Target, a phage major tail protein: MSENQKILPVVNISKLYAAHLKTETLEKIDFDTPRYLEGVKQLGIKPKQNSDDYYHEGRKVLTEQTLEDITVTINITDLTDEDECYLMGHKLAKTGGFIRNGNDIAPTVAFLYEADKAQGVKQYGILYAGTCGLGDETIKDQEGKTNYQSKQIQASFRPLINGKWQYKVSSDSPNVTQEFLKNFFNQVTLAEELEEQTDNKVTQ

Starting nanobody: QLQLVESGGGLVQAGGSMRLSCAASGSIKMQVIGWHRQAPGKQRELVAAITDDRTDYDDSVKGRFTISRDNTKNTVYLQMNSLKVEDTAVYYCARWSFNNGDAAYWGQGTQVTVSS

The predicted pose of the binder on its target:
């Protein structure tokens, strides 16, 4: 069944997965199987661009937008010990819990997400190459009321070596199949560009 | 406006070494920068690429070429060792452009000629 894509607002985030980047070469980019992260509350994606103007003889002839930064903020109920290690590069302890070492190196991860849009439409996305940072922690005294705090993860993203940093698709996007969407979180998809109409393909 | 200027080419005997430079007019952070080459009568080909923390090479130059960067000088280098006659080409550096989804600009390039 084919649907025309509609202009609908995003309502909330419902699912978040992470996957380690294993291989990044000119010929192959490969990730681990995505791992579910329970309890996501919010996902913020903040690309920052520079606008660069080119002038010839005092006239502006070109404006170029260049990507300067990609900050991703995740608010999540809590992280299990395993999720802390998976995202931040910490090690599980023999006595339970995990150890943060001074020389820990956060791995590069993709984030895969599902968000609800109005009228039952879903949006799916992949942020390809990010490094999670440690957030501030405040351990508060309880003064007659319980004060529960969510965790915030801040991650810095970059483009992959193939130049891609994000893929997005809606359940009502042209050419998308229900089988593709049902399997969206089973792997990290490296989406390919649609061929241009001026390609030799049209002459066939 | 960010511009990339190639330099360092010239004539070299086979087996020799040469280092190319790609000077940027501004920050190269977040940029995927590649060295490409175009031999006479051939299509331009990517030979090496660098991100903030990854590098990779075409098979034809692996082990002989090394791409690197100096963020304090906003410069990307291509060290070419054990040069062969078939490495003769005009070499270009280019960056990925968000608006284009491909290389932003092709400059004049720098000629590398390897003589036998």
């Amino acid at each position: 069944m084919s649907e025309n894509q509609k202009i609908l607002p995003v309502v909330n985030i419902s699912k978040l997965y992470a996957a380690h980047l294993k291989t990044e070469t000119l010929e192959k980019i490969d990730f681990d199987t995505p791992r579910y992260l329970e309890g996501v509350k919010q996902l913020g994606i903040k690309p920052k661009q520079n606008s660069d103007d080119y002038y010839h003889e005092g006239r502006k002839v070109l404006t170029e937008q260049t990507l300067e930064d990609i900050t991703v903020t995740i608010n999540i109920t809590d992280l299990t010990d395993e999720d802390e290690c998976y995202l931040m590069g910490h090690k599980l302890a023999k006595t339970g819990g995990f150890i943060r070492n001074g020389n820990d190196i956060a791995p590069t991860v993709a984030f895969l997400y599902e968000a609800d849009k109005a009228q039952g439409v879903k949006q799916y996305g992949i942020l390809y190459a990010g490094t999670c940072g440690l957030g501030d922690e405040t351990i508060k005294d309880q003064e007659g009321k319980t004060n529960y705090q969510s965790k915030q993860i801040q991650a810095s993203f970059r483009p992959l070596i193939n130049g891609k940093w994000q893929y997005k698709v809606s359940s009502d996007s042209p050419n998308v199949t229900q089988e593709f969407l049902k399997n969206f979180f089973n792997q990290v998809t490296l989406a390919e560009e649609l061929e241009e109409q001026t390609d030799n393909k049209v002459t066939q | 406006q960010l511009q990339l200027v190639e330099s360092g080419g010239g004539l070299v005997q086979a087996g020799g070494s040469m280092r190319l430079s790609c000077a940027a007019s501004g920050s190269i952070k977040m940029q995927v920068i590649g060295w490409h080459r175009q031999a006479p009568g051939k299509q331009r080909e990517l030979v090496a690429a660098i991100t903030d923390d990854r590098t990779d090479y075409d098979d034809s130059v692996k082990g002989r070429f090394t791409i690197s960067r100096d963020n304090t000088k906003n410069t990307v280098y291509l060290q070419m060792n054990s040069l062969k006659v078939e490495d003769t080409a005009v070499y270009y550096c280019a960056r990925w452009s968000f608006n284009n989804g491909d290389a932003a600009y092709w400059g004049q390039g720098t000629q590398v000629t390897v003589s036998s």

The site combined target strands around E64 to I70 with loops around L26 and R158 to G163. Binder M30 lay across target L67 to I70, binder V32, A49 and T51 gathered around target I161, and binder L46 and D56 met target L26. Numbering is sequential along each chain, not by an antibody scheme. All structures and outcomes here were computed, and none was measured.

## Candidate 1: R54V

R54V, in CDR2, was predicted to be beneficial and entered the working design. Arginine had formed a salt bridge with target E24, whereas valine simply rested against that residue. A compact side chain may have suited this spot better than a flexible charged one, which is costly to immobilize and desolvate.

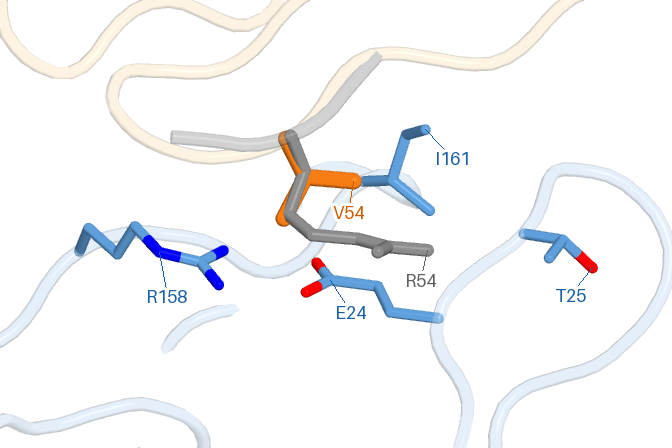
R54V is shown with the old side chain in gray, the new one in orange, and target E24, T25, R158 and I161 in blue. The close-ups each come from a single predicted structure, whose polar contacts are dashed; a bond that most other predictions lack is treated as absent in the text.

## Candidate 2: V32T

With V32T in CDR1, predicted affinity rose, and the swap was kept. Threonine preserved valine's contact with target I161 and added hydrogen bonds to the backbone of target L160 and G163. Gaining a hydroxyl at nearly the same size probably outweighed the loss of binder D53's salt bridge to target R158.

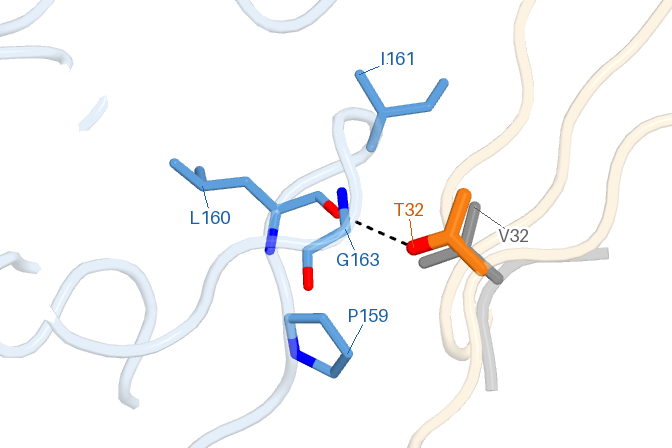
V32T is shown with target P159, L160, I161 and G163.

## Candidate 3: T32L+D56Q

T32L+D56Q ranked far worse than the working design. No reliable binding arrangement emerged, so the new contacts could not be read. Leucine lacks threonine's hydroxyl, and the longer glutamine may have disrupted D56's hydrogen bond to the target L26 backbone, but neither swap could be blamed alone.

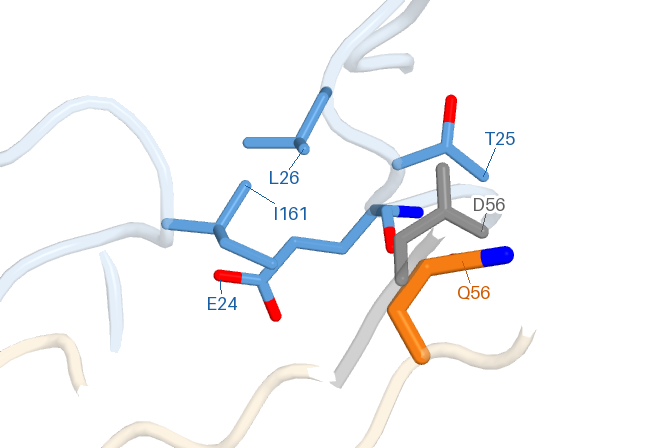
D56Q is shown with target E24, T25, L26 and I161.

## Candidate 4: V54I+Y57W

The predicted effect of V54I+Y57W, both in CDR2, was negative. Isoleucine met target E24 and R158 as valine had, and tryptophan, like tyrosine, only grazed target L26. Both swaps added bulk without new partners, but the contacts did not explain the decline.

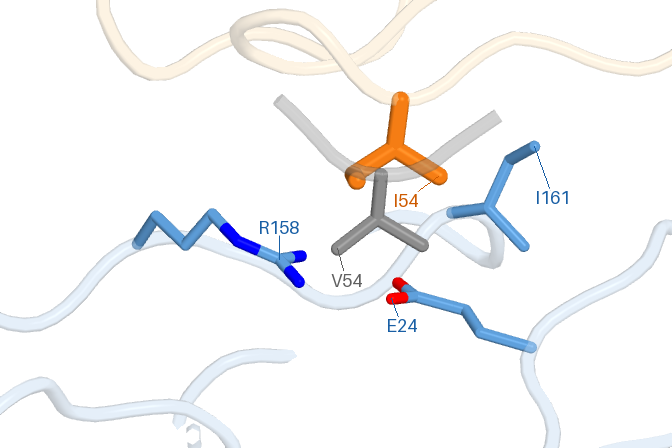
V54I appears beside target E24, R158 and I161.

## Candidate 5: V54E+Y57I

With V54E+Y57I, predicted affinity fell sharply. The complex could not be modelled with confidence. Glutamate in valine's place would have brought a negative charge near target E24, a plausible source of repulsion, although losing the ring at binder position 57 may also have mattered.

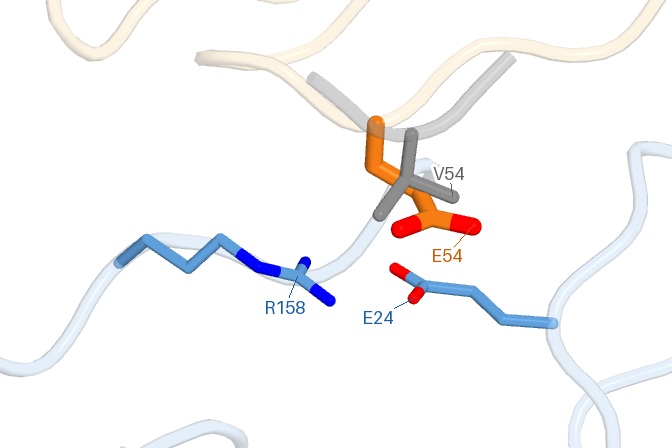
V54E appears beside target E24 and R158.

## Candidate 6: D56I

D56I, in CDR2, was predicted to be strongly deleterious. Aspartate had lain against target T25 and L26 and hydrogen-bonded to the L26 backbone. Isoleucine touched target L26 and I161 without that bond, and binder T51 lost its bond to the target P159 backbone. A side chain that took up room beside the L26 backbone without pairing with it may have been a liability.

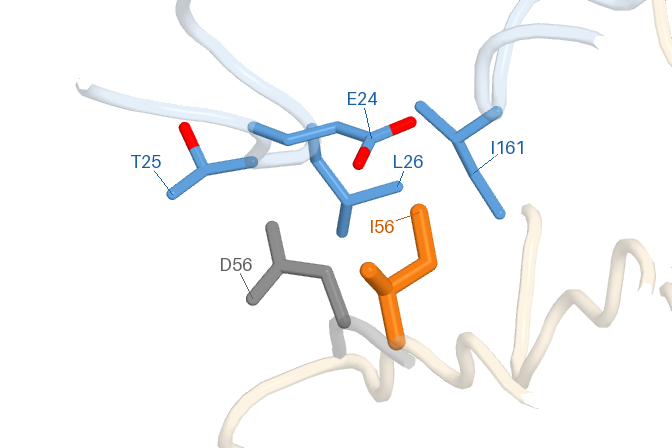
Target E24, T25, L26 and I161 are drawn around D56I.

## Candidate 7: T55V+N99S

T55V+N99S was predicted to be neutral and was not kept. In CDR2, valine brushed target I161 as lightly as threonine had, while in CDR3 serine took over asparagine's contact with target E193. Neither swap changed partners, consistent with the unchanged standing.

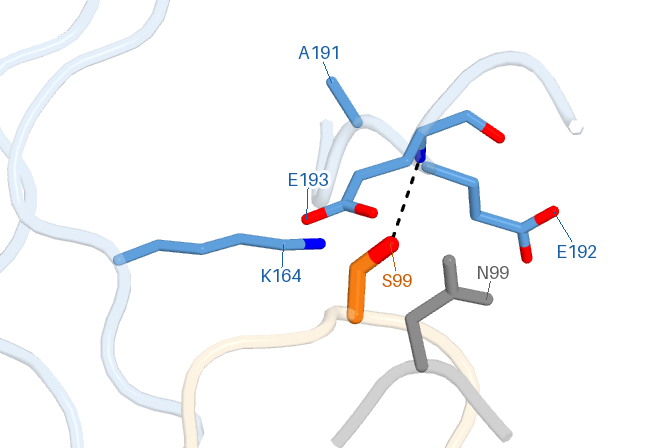
N99S is shown with target K164, A191, E192 and E193.

## Candidate 8: F98Y+N99H

The CDR3 pair F98Y+N99H ranked about level with the working design. Neither ring at position 98 held a lasting target contact, and histidine gave up N99's contact with target E193. This stretch of the loop seemed to contribute little.

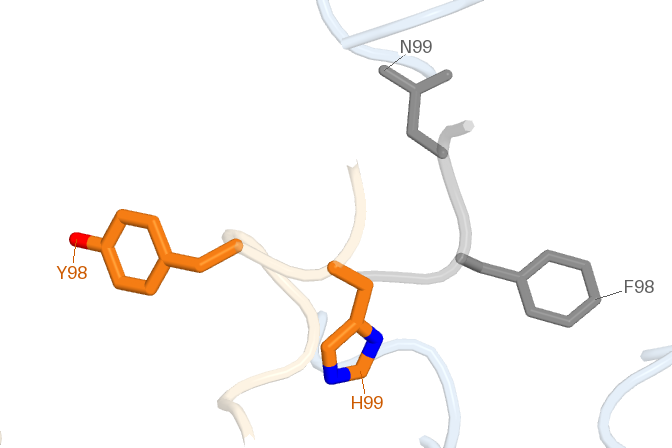
F98Y+N99H is shown with the old binder laid onto the new pose and no target residue close enough to draw.

## Candidate 9: F98H

F98H was predicted to be tolerated, with no gain. Histidine skimmed target G163 and E193, where phenylalanine had lacked a consistent partner. Such glancing contact was apparently too slight to matter, and F98 stayed.

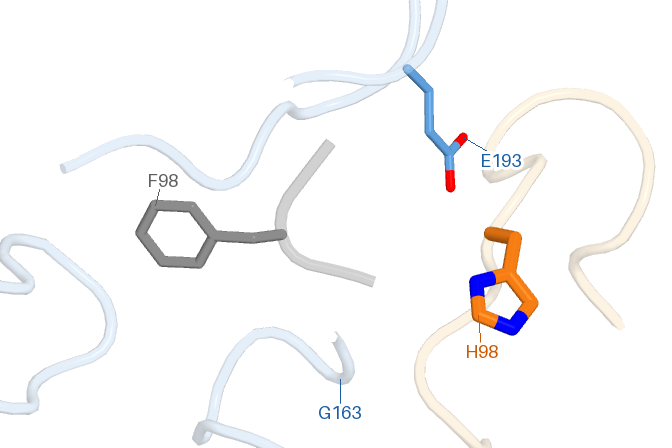
F98H is shown with target G163 and E193, the old binder laid onto the new pose.

## Candidate 10: D52Y+N99D

D52Y+N99D left predicted affinity about the same and was set aside. In CDR2, tyrosine leaned on target R158 as aspartate had. Binder D99 gained a salt bridge to target K164 and a hydrogen bond to the target E193 backbone, but also sat near E193's negative charge. Attraction and repulsion may have cancelled.

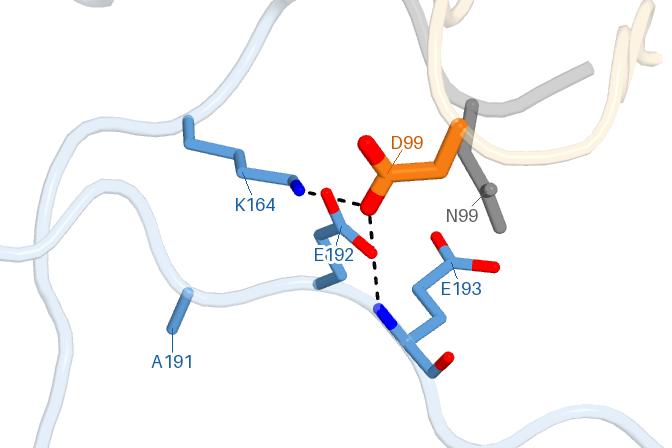
N99D appears beside target K164, A191, E192 and E193.

## Candidate 11: T51A+W96F

T51A+W96F was predicted to be advantageous, and both swaps joined the working design. In CDR2, alanine settled against target P159, giving up threonine's hydrogen bond there and its contacts with target L160 and I161. In CDR3, phenylalanine rested on target N162, where tryptophan had only brushed I161 to G163.

Binder S25 and S27 also gained backbone hydrogen bonds to target Y54 and T66, respectively. Smaller side chains may have let the binder seat more closely, though neither swap was tested alone.

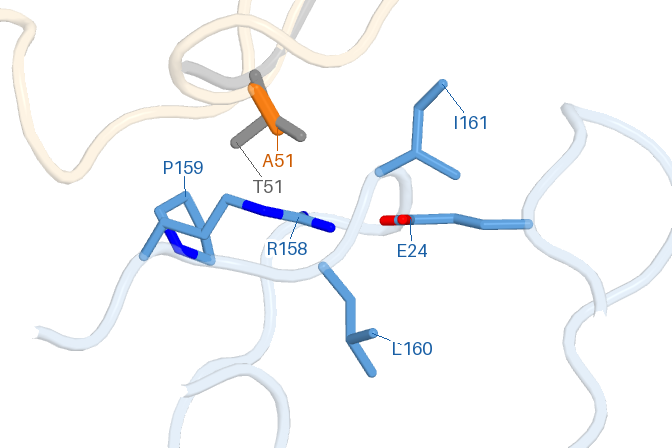
T51A is shown with target E24, R158, P159, L160 and I161.

## Candidate 12: G26Q+D56Y

G26Q+D56Y was predicted to be severely damaging. The modelling gave no dependable placement for the binder. G26, in CDR1, had sat lightly against target D52, Y54 and T66, and binder D56 had bonded to the target L26 backbone. Crowding at either spot was possible, but there were no new contacts to confirm it.

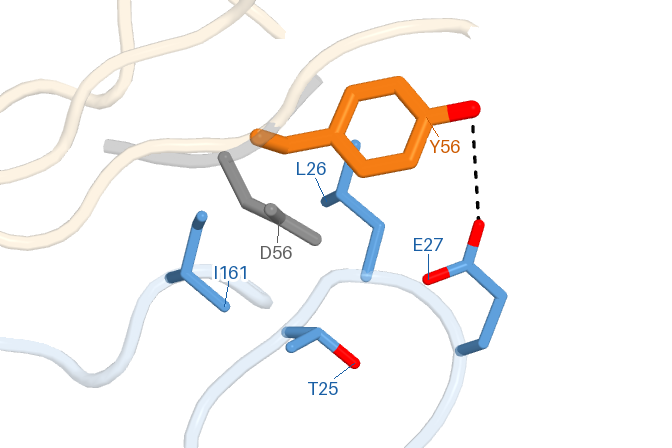
Target T25, L26, E27 and I161 are drawn around D56Y.

## Candidate 13: A49V+D56N

For A49V+D56N, both in CDR2, the predicted effect was strongly negative. Valine kept alanine's contact with target I161 and also reached target L26. Asparagine, though close to aspartate in size, retained target T25 but lost both the contact and the hydrogen bond with L26. The binder shifted, and its A51 came away from target P159. Either swap could have driven this.

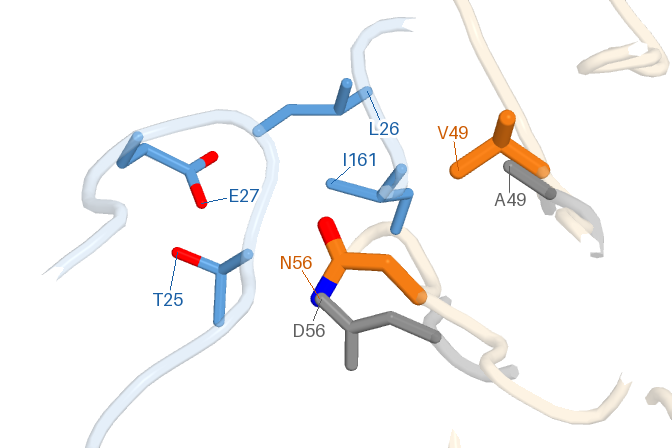
A49V+D56N is shown with target T25, L26, E27 and I161.

## Candidate 14: K29N

K29N, in CDR1, was predicted to be neutral and was not adopted. Lysine had lain along target E68, whereas asparagine hydrogen-bonded to its backbone. The backbone bonds from binder S25 and S27 to the target disappeared, perhaps offsetting that gain.

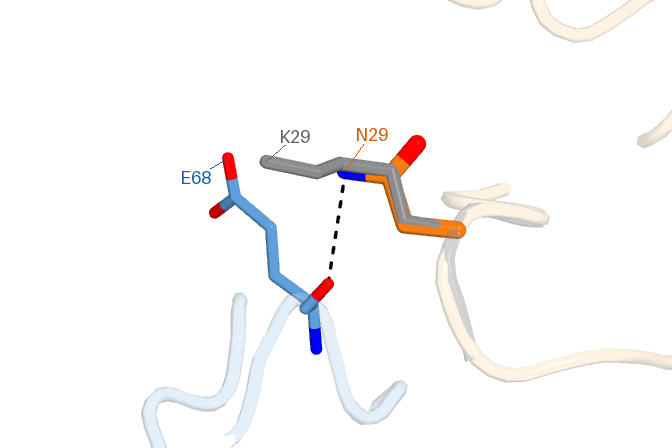
K29N appears beside target E68.

## Candidate 15: G26Y+F96Y

With G26Y+F96Y, predicted affinity held roughly steady, and the working design stood. Binder Y26 made firmer contact with target T66 than glycine had, and binder Y96 added target G163 to the existing N162 contact. Both positions appeared to have room for tyrosine, without a net benefit.

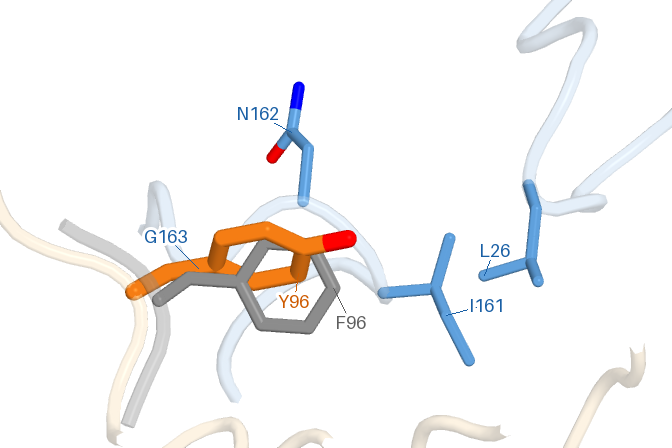
F96Y is shown with target L26, I161, N162 and G163.

## Candidate 16: Q31Y+D56G

Q31Y+D56G ranked better and became the working design. In CDR1, glutamine had scarcely reached target P159, whereas tyrosine lay against target L67 and hydrogen-bonded to its backbone. Glycine surrendered D56's hydrogen bond and only grazed target L26 and I161.

The binder shifted, losing its S25 and S27 backbone bonds and bringing its D58 near the like charge of target E27. The new hold on L67 may have paid for these costs, with glycine leaving room to move, but the two effects were not separated.

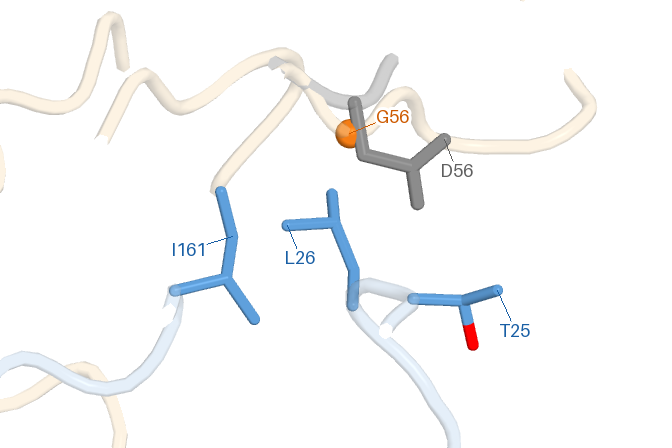
D56G is shown with target T25, L26 and I161.

## The resulting design

Candidate 16 was the best overall, carrying Q31Y+V32T+T51A+R54V+D56G+W96F. It ranked far better than the starting nanobody, and its interface was predicted with confidence.

Final sequence: QLQLVESGGGLVQAGGSMRLSCAASGSIKMYTIGWHRQAPGKQRELVAAIADDVTGYDDSVKGRFTISRDNTKNTVYLQMNSLKVEDTAVYYCARFSFNNGDAAYWGQGTQVTVSS

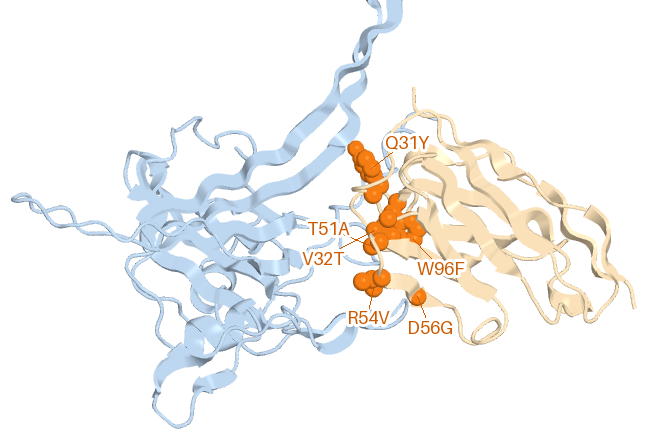
The whole final complex is shown with the target in pale blue, the binder in pale orange, and side chains that differ from the start as orange spheres.

## What this target wants from a binder

The predictions favored a CDR1 that joined the target's strands to its R158 to G163 loop. Binder M30, never varied, supplied a flexible nonpolar chain along target L67 to I70, and Y31 a hydrogen-bonding aromatic at target L67. A small hydroxyl-bearing residue at position 32 paired with the loop's backbone, a gain supported by a single swap.

Around that loop, compact nonpolar binder side chains were favored: valine at 54, also tested alone, and alanine at 51 together with phenylalanine at 96. Binder A49 remained against target I161, and L46 against target L26.

Binder position 56 called for the most caution. The predictions accepted aspartate bonded to the target backbone, or glycine alongside Y31. Isoleucine alone ranked far worse, as did glutamine, tyrosine and asparagine with their partner swaps. The predictions also argued against the pairs containing leucine at 32, valine at 49, or isoleucine or glutamate at 54. Swaps at binder positions 29, 52, 55, 98 and 99 brought no predicted gain, even when they added a salt bridge or hydrogen bond.